Target, ATP phosphoribosyltransferase from Aspergillaceae (possibly a single domain): MSTSSAGPERYKLIFFVPLEHVEQCKEAVFATGAGCFPGGKYTKCCFQTQGQGQFLPSGGANPAIGAVGQLERVEEMKVEVMCVGRSIMLDAVRELIKAHPYEEVAYEVYRMEEV

Starting antibody Fv, numbered sequentially along each chain: VH: QVQLVQSGAEVKKPGSSVKVSCKASGGDFKRSTIGWVRQAPGQGLEWVGSVRVFLDVENYARKFQGRVTITADKSSNIAYMELTSLRFEDTAVYYCARLSRYSRIYHHSFFYRVADVWGQGTTVTVSS VL: QSALTQPPSASGSPGQSVTISCTGTYNKDGKLRYVSWYQQHAGKVPKLMIFEVNKRRSGVPDRFSGSKSGNTASLTVSGLQAEDEADYYCSSLARPPKARVFGGGTKLTVL

Modelled complex:
């Protein structure tokens, strides 16, 4: 890996959660130091949007929601939080998993380019 | 081929603790989830809990919350289950198992894992 | 009692079919989720047979099949053989907390 920056690497944590559990998950994530911008002037920072996920369970699926062959739509919150440093990112993912209502949590982590 | 080999049988007194080990070979232990299931004599299977090794995130069945600690040592490929304040009813065979996840689609995870590889079991006997 | 109810025993003669049921009894919405089936011979470790309701694990004979209707899952063993004599456990997820549960088990006897 080539390093050209003096600062810690930055990550975008994106997760999806039912509306009634979003604040619970956000607070768990923020408690790790996620959502804090360099300089410390802004904390608990995120972007969230209410949206609709969809999927079509196929013949081999056994979905928790919906039925095979029927297009399903699920109301959910998408939350985006920046994490400065790998240790904060990993802590945020751990606390998200603990706080989230599902055993398998829908989340992604992207490493952010410095531009 | 993933294999799980557990530590040997233990005899313990009530009130003591036990720590069972589960050594993994083959596969990618670091990316694994290791679950624990027990079976009392003549009884059925009972879920104890799990650890997601890479993230070091535990999930414990409510019955065991406060008495069980499940951990993993990535460097040695060993998962551990420690059960404290042992009672006579904790006498059982304790199994470790690898929990494999069903394929993730798009941005939703399936909320499901299956125990597809099992250790040989460790008999824990709690007696006076 | 387990949140998943299985008959304590089942039996059949060689060549017959036997069906073992697994019914959720504590589930508020009456639906089973992510059903799997495990076989355990006496003195042996459990073995995953069926996952995701009806998918056979590699190496499991196709005479083992799974299905689900409403809050009841079924394991069917057709062409019953002596080696099928074992305990069979269903497993699913319980709500809340997010916890895995097993049925009480069914002892299958081959007559």
């Amino acid at each position: 890996m080539s390093t050209s920056s003096a600062g810690p690497e930055r990550y975008k944590l994106i997760f999806f959660v039912p509306l009634e559990h979003v604040e619970q998950c956000k607070e768990a994530v923020f408690a790790t130091g996620a959502g804090c911008f360099p300089g410390g002037k802004y904390t608990k920072c995120c972007f969230q949007t209410q949206g609709q996920g969809q999927f079509l369970p196929s013949g081999g699926a056994n979905p928790a929601i919906g039925a095979v062959g029927q297009l399903e739509r699920v109301e959910e919150m998408k939350v985006e939080v920046m994490c400065v440093g790998r240790s904060i990112m990993l802590d945020a993912v751990r606390e998200l998993i603990k706080a989230h209502p599902y055993e398998e949590v829908a989340y992604e982590v992207y490493r952010m380019e410095e531009v | 081929q993933v294999q799980l080999v557990q530590s040997g049988a233990e005899v313990k007194k009530p009130g003591s603790s036990v720590k069972v080990s589960c050594k993994a070979s083959g596969g990618d232990f670091k990316r694994s989830t290791i679950g624990w299931v027990r079976q009392a004599p003549g009884q059925g299977l009972e879920w104890v809990g799990s650890v997601r090794v890479f993230l070091d995130v535990e999930n414990y069945a409510r019955k065991f919350q406060g008495r069980v600690t499940i951990t993993a040592d990535k460097s040695s490929n060993i998962a551990y289950m420690e059960l404290t304040s042992l009672r006579f009813e904790d006498t059982a065979v304790y199994y470790c198992a690898r929990l494999s996840r069903y394929s993730r689609i798009y941005h939703h995870s399936f909320f499901y894992r299956v125990a597809d590889v099992w250790g040989q079991g460790t008999t824990v006997t709690v007696s006076s | 009692q387990s949140a998943l109810t299985q008959p304590p025993s089942a039996s059949g003669s060689p060549g017959q079919s036997v069906t073992i049921s697994c019914t959720g009894t504590y589930n508020k919405d009456g639906k089973l989720r992510y059903v799997s089936w495990y076989q355990q011979h006496a003195g042996k470790v459990p073995k995953l047979m069926i996952f995701e309701v009806n998918k056979r694990r590699s190496g499991v004979p196709d005479r083992f099949s799974g299905s689900k209707s409403g809050n009841t899952a079924s394991l069917t063993v057709s062409g019953l053989q002596a080696e099928d004599e074992a305990d069979y456990y269903c497993s699913s997820l319980a709500r809340p907390p997010k916890a895995r549960v097993f049925g009480g088990g069914t002892k299958l006897t081959v007559l």

All structures and binding effects here were predicted by modelling each variant's interface, and none was measured.

Round 1 made heavy-chain p.Arg101Leu and p.Tyr112Arg, both in CDR-H3, and the predicted effect was positive. Leu101 packed against target Glu104, which the arginine had only grazed, while position 112 traded marginal contact with Glu104 for marginal contact with Glu103. Heavy-chain Ser109 gained a hydrogen bond to the Glu104 backbone, although Phe111 lost its packing on that residue. The pair became the template.

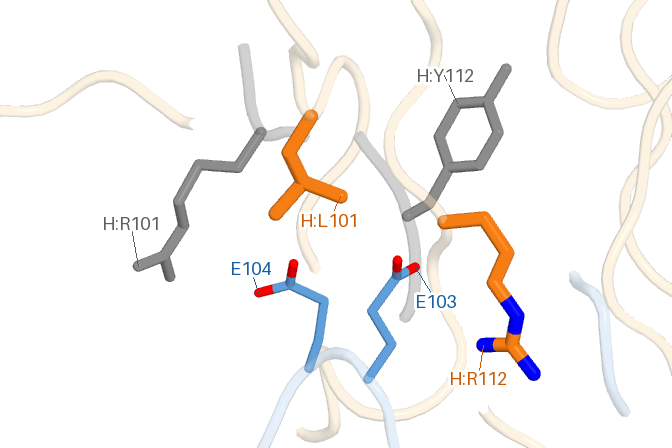
Heavy-chain p.Arg101Leu and p.Tyr112Arg near target Glu103 and Glu104, with old side chains gray, new ones orange and target residues blue. Only one of the repeated predictions is pictured each time, with dashes for its possible hydrogen bonds; the text follows the consensus of the predictions, so the two can differ.

In round 2, heavy-chain p.Arg113His and light-chain p.Glu52His gave a far poorer predicted binder. Arg113 had formed a salt bridge with target Glu104, and Glu52 a backbone hydrogen bond with target Asn62. The variant could not be placed reliably, so its contacts were unknown. A shorter, mostly neutral histidine would probably not sustain the salt bridge.

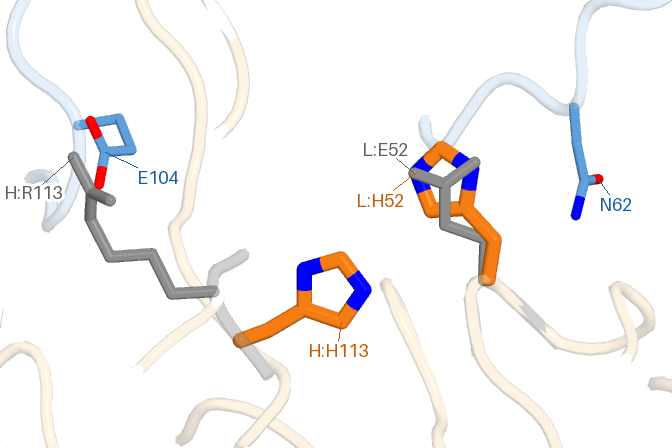
Heavy-chain p.Arg113His and light-chain p.Glu52His overlaid on the template's pose, with target Asn62 and Glu104.

Round 3 combined heavy-chain p.Leu55Phe and p.His108Thr with light-chain p.Pro97Tyr and was predicted to stabilize the complex. In CDR-H2, Phe55 kept the backbone hydrogen bond to target Arg94 and extended its packing from Val93 to Arg94 and Ile97, a helical surface suited to a nonpolar ring. Tyr97 found target Tyr102, where proline had made no steady contact, and position 108 stayed peripheral. All three changes were carried forward, their separate contributions unknown.

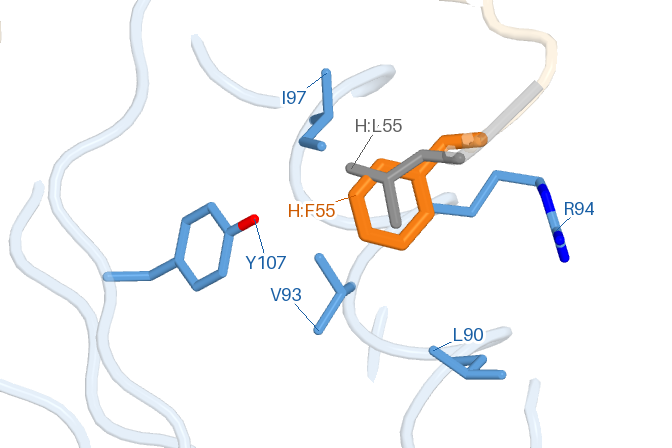
Heavy-chain p.Leu55Phe beside target Val93, Arg94 and Ile97.

Round 4 swapped two CDR-H3 aromatics, heavy-chain p.Tyr106Phe and p.Phe111Tyr, with a negative predicted effect. Tyr106 had rested on target Phe16 and Glu108, whereas phenylalanine only skimmed them, suggesting that the hydroxyl helped seat the ring. Closer packing of Tyr111 on target Glu104 did not rescue the pair.

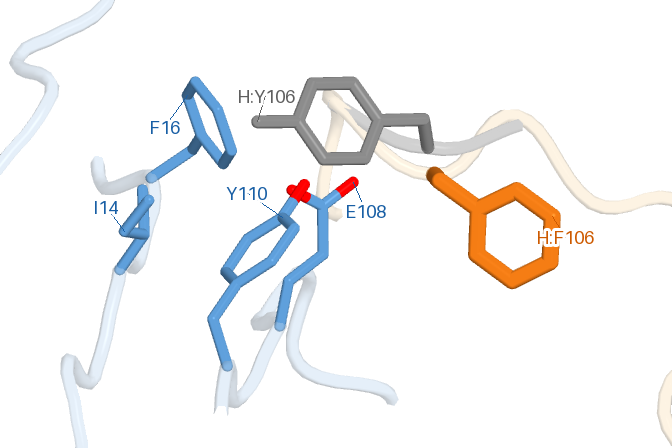
Heavy-chain p.Tyr106Phe with target Phe16 and Glu108.

Heavy-chain p.Arg52Asn and p.Tyr106Ala, in round 5, were predicted to destabilize the complex severely. Position 52 in CDR-H2 had only light contacts before and fewer afterwards. Alanine gave up the ring's packing on target Phe16 and Glu108. The pose shifted, and although new hydrogen bonds formed, those to the target backbone at Gln54 and Glu104 disappeared.

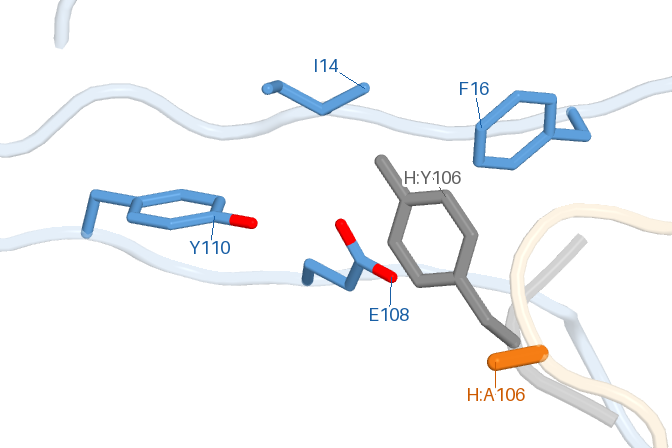
Heavy-chain p.Tyr106Ala with target Phe16 and Glu108.

Round 6 introduced light-chain p.Arg33Lys and p.Tyr34Asn in CDR-L1, producing a poorer predicted binder. Neither original residue touched the target steadily, and Asn34 merely brushed target Ala64. The cost may have been indirect, since heavy-chain Tyr106, Ser109 and Phe110 each lost a contact.

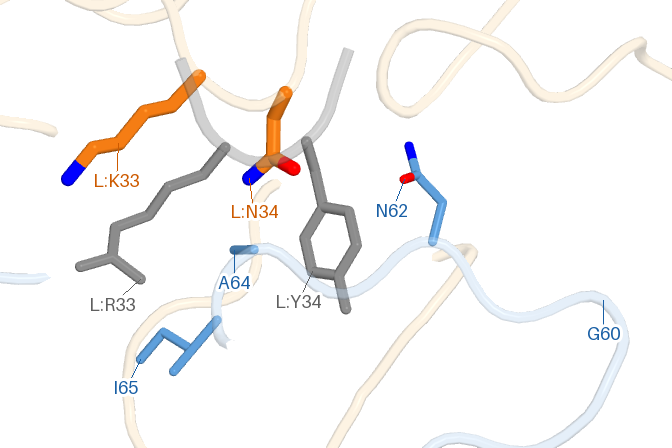
Light-chain p.Arg33Lys and p.Tyr34Asn near target Asn62 and Ala64.

For heavy-chain p.Phe54Tyr and p.Leu101Tyr in round 7, the predicted effect was strongly negative. Phe54 had packed on target Leu90, but tyrosine made only glancing contact with it and Arg86. A hydroxyl may suit that nonpolar spot poorly. Tyr101 still packed on target Glu104, though its added bulk could also have mattered.

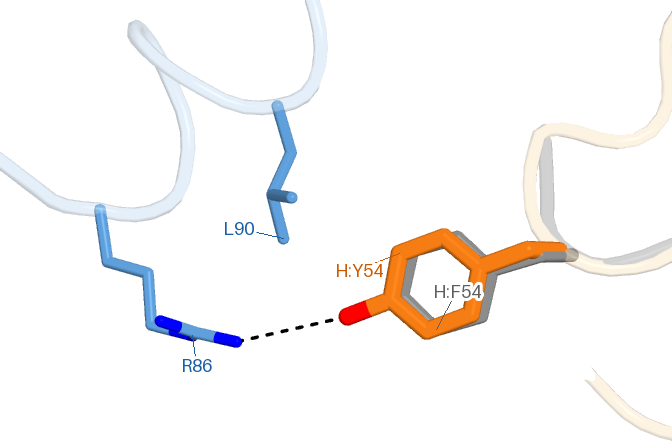
Heavy-chain p.Phe54Tyr with target Arg86 and Leu90.

Round 8 paired heavy-chain p.Phe55Tyr with light-chain p.Asn54Ile and was predicted to destabilize the complex. Tyr55 added a hydrogen bond to target Tyr107 but no longer packed on Arg94. Position 54 in CDR-L2 stayed at the fringe with either side chain. The contacts did not clearly explain the decline.

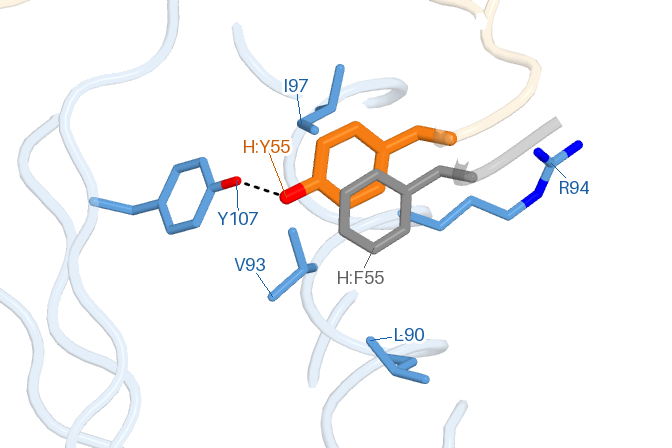
Heavy-chain p.Phe55Tyr among target Val93, Arg94, Ile97 and Tyr107.

In round 9, heavy-chain p.Tyr106Pro, p.His107Phe and p.Phe111Gln made a poorer predicted binder. Proline left target Phe16 and Glu108 for target Phe55. Phe107 still lay on target Phe16 and Gly53 but lacked the histidine's hydrogen bonds to Gln54 and Glu76. Gln111 packed on target Glu104, while heavy-chain Phe110 lost target Val74. Proline may have reshaped the loop, but no change was tested alone.

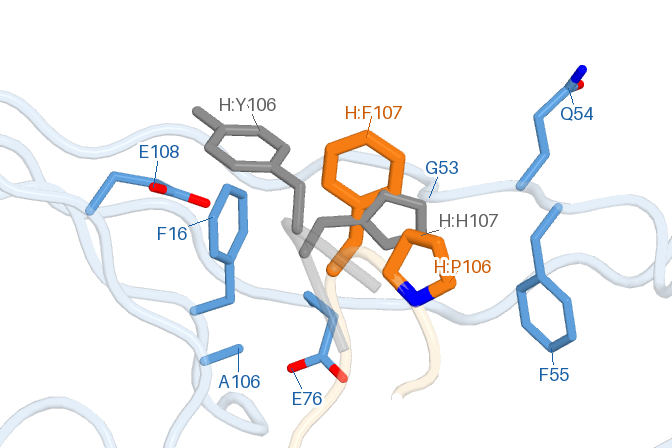
Heavy-chain p.Tyr106Pro and p.His107Phe with target Phe16, Gly53, Phe55 and Glu76.

The predicted effect of round 10, heavy-chain p.His107Thr and p.Phe111Leu, was negative. Threonine kept only faint contact with target Phe16, Gly53 and Gln54, and both histidine hydrogen bonds vanished. It was probably too small to cover this strand surface. Heavy-chain Tyr106 also slipped off target Phe16, and position 111 remained marginal.

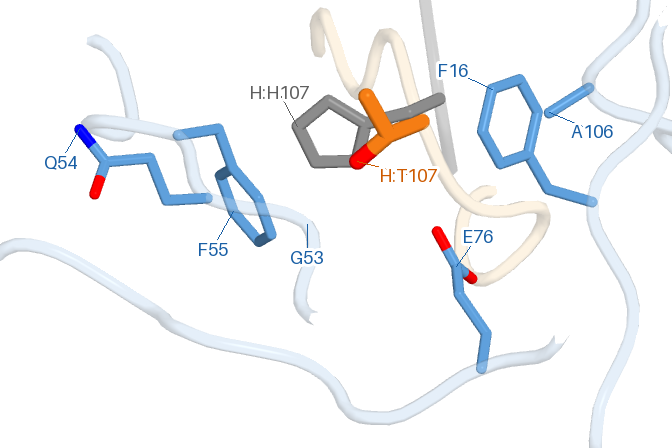
Heavy-chain p.His107Thr with target Phe16, Gly53, Gln54 and Glu76.

Round 11 brought heavy-chain p.Val57Leu and p.Tyr106Arg, which were predicted to destabilize the complex. Leu57 added target Arg94 to the valine's contacts with Ile97 and Lys98. Arg106 formed a salt bridge with target Glu108 but abandoned Phe16. As with the other replacements of Tyr106, losing that aromatic packing was a plausible cost.

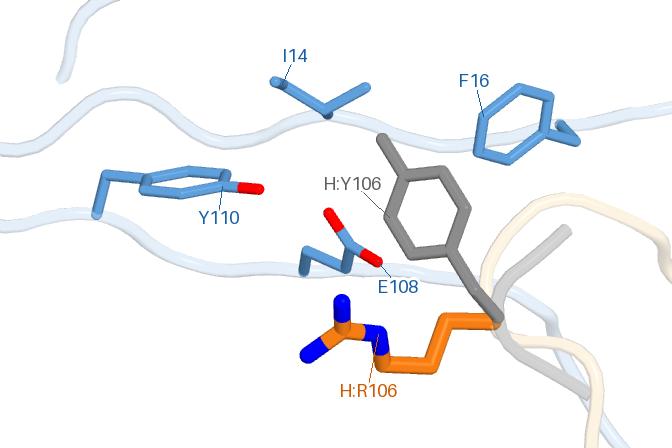
Heavy-chain p.Tyr106Arg with target Phe16 and Glu108.

Round 12, heavy-chain p.Leu99Phe with light-chain p.Glu52Gln and p.Asn54Arg, yielded a much poorer predicted binder. Both new CDR-L2 residues packed on target Asn62, where their predecessors had offered little. Position 99 made no steady target contact either way, yet heavy-chain Tyr106 lost target Phe16, and His107 lost Gly53 and its bond to Gln54. Extra bulk at the base of CDR-H3 may have displaced its tip.

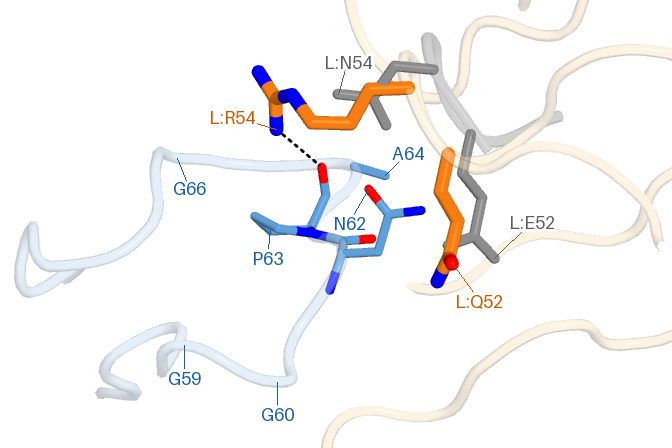
Light-chain p.Glu52Gln and p.Asn54Arg around target Asn62.

In round 13, the heavy-chain reversion p.Leu101Arg and light-chain p.Asn54Gln had a negative predicted effect. Arg101 kept the packing on target Glu104 and added a salt bridge, while Gln54 lost the asparagine's faint contacts. Heavy-chain Tyr106 and His107 shed the same contacts as in round 12, which perhaps outweighed the new charge pair.

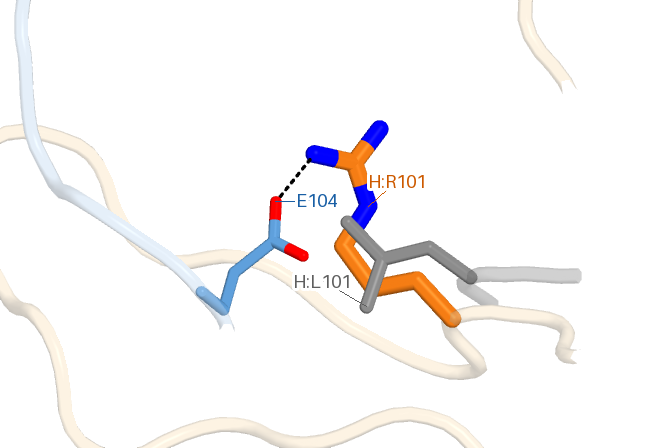
Heavy-chain p.Leu101Arg with target Glu104.

Round 14 joined heavy-chain p.His107Phe to light-chain p.Lys55Asn and gave a better predicted binder. Phe107 gave up the histidine's hydrogen bonds but covered target Phe16, Gly53, Gln54 and now Val74. Unlike in round 9, it had heavy-chain Tyr106 beside it. In CDR-L2, lysine had only brushed target Gly59, whereas the short amide of Asn55 packed on Asn62 and hydrogen-bonded to its side chain and backbone. Either change could have driven the gain, and both entered the template.

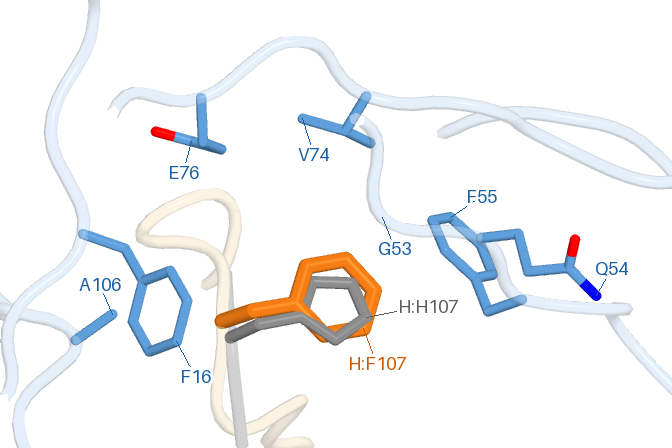
Heavy-chain p.His107Phe with target Phe16, Gly53, Gln54 and Val74.

Heavy-chain p.Val57Thr and p.Ser109Thr, in round 15, were predicted to destabilize the complex. The more polar Thr57 held target Ile97 and Lys98 but lost Arg94. Ser109 had packed on target Tyr102 and hydrogen-bonded to the backbone of Glu104 and Ala106. Threonine packed along Glu104 to Ala106 but kept only the first bond, possibly because its methyl group altered the fit.

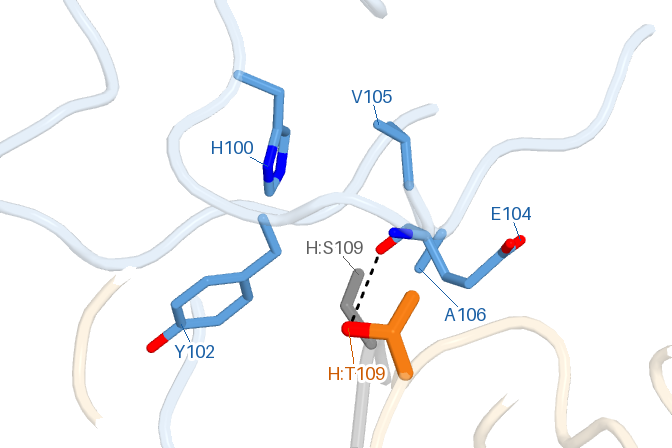
Heavy-chain p.Ser109Thr with target Tyr102, Glu104, Val105 and Ala106.

Round 16 made heavy-chain p.Thr33Val, p.Phe55Leu and p.Phe110Lys, and the predicted effect was about neutral. Position 33 in CDR-H1 stayed clear of the target. Leu55 kept target Val93 and the backbone bond to Arg94 but lost packing on Arg94 and Ile97. Lys110 retained target Val74 and added Ile65, and heavy-chain Arg52 gained a salt bridge with target Glu104. Gains and losses may have cancelled, and the template was unchanged.

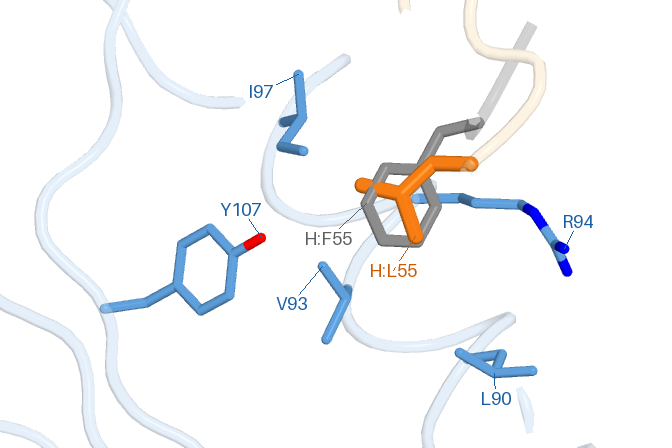
Heavy-chain p.Phe55Leu with target Val93, Arg94 and Ile97.

The best design was the round 14 template, carrying the changes from rounds 1, 3 and 14. It was a far better predicted binder than the starting antibody, with a confidently modelled interface.

Final sequence: VH: QVQLVQSGAEVKKPGSSVKVSCKASGGDFKRSTIGWVRQAPGQGLEWVGSVRVFFDVENYARKFQGRVTITADKSSNIAYMELTSLRFEDTAVYYCARLSLYSRIYFTSFFRRVADVWGQGTTVTVSS VL: QSALTQPPSASGSPGQSVTISCTGTYNKDGKLRYVSWYQQHAGKVPKLMIFEVNNRRSGVPDRFSGSKSGNTASLTVSGLQAEDEADYYCSSLARPYKARVFGGGTKLTVL

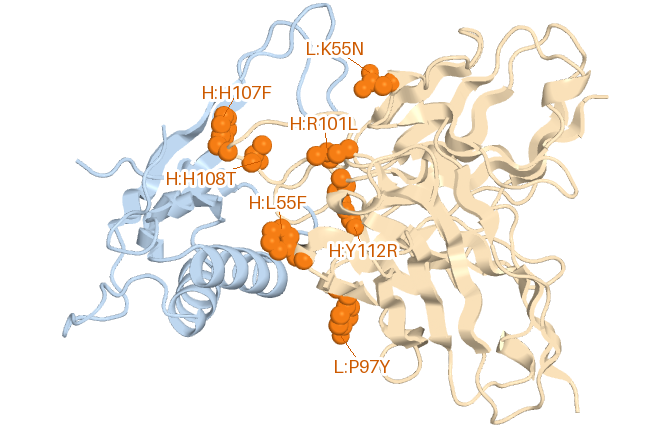
The final complex, with the target pale blue, the antibody pale orange and side chains that differ from the start as orange spheres.

Overall, the predictions favored nonpolar side chains on two target surfaces. Heavy-chain Phe54, Phe55 and Val57 covered the helix from Leu90 to Lys98, with leucine apparently tolerable at 55. Heavy-chain Tyr106, Phe107 and Phe110 covered the strands around Phe16, Gly53 and Val74. At the target's acidic loop, the favored design placed heavy-chain Arg113 and Leu101 against Glu104, light-chain Lys98 and Arg100 against Glu103, and the small heavy-chain Ser109 against the backbone. Light-chain Asn55 supplied a short amide for target Asn62.

Because changes came in groups, these preferences remained inferences. The predictions disfavored variants that put hydroxyls at heavy-chain 54, 55 or 57, replaced Tyr106 or Arg113, shrank position 107 or enlarged position 109. New salt bridges did not rescue variants that loosened the hold of CDR-H3 on target Phe16.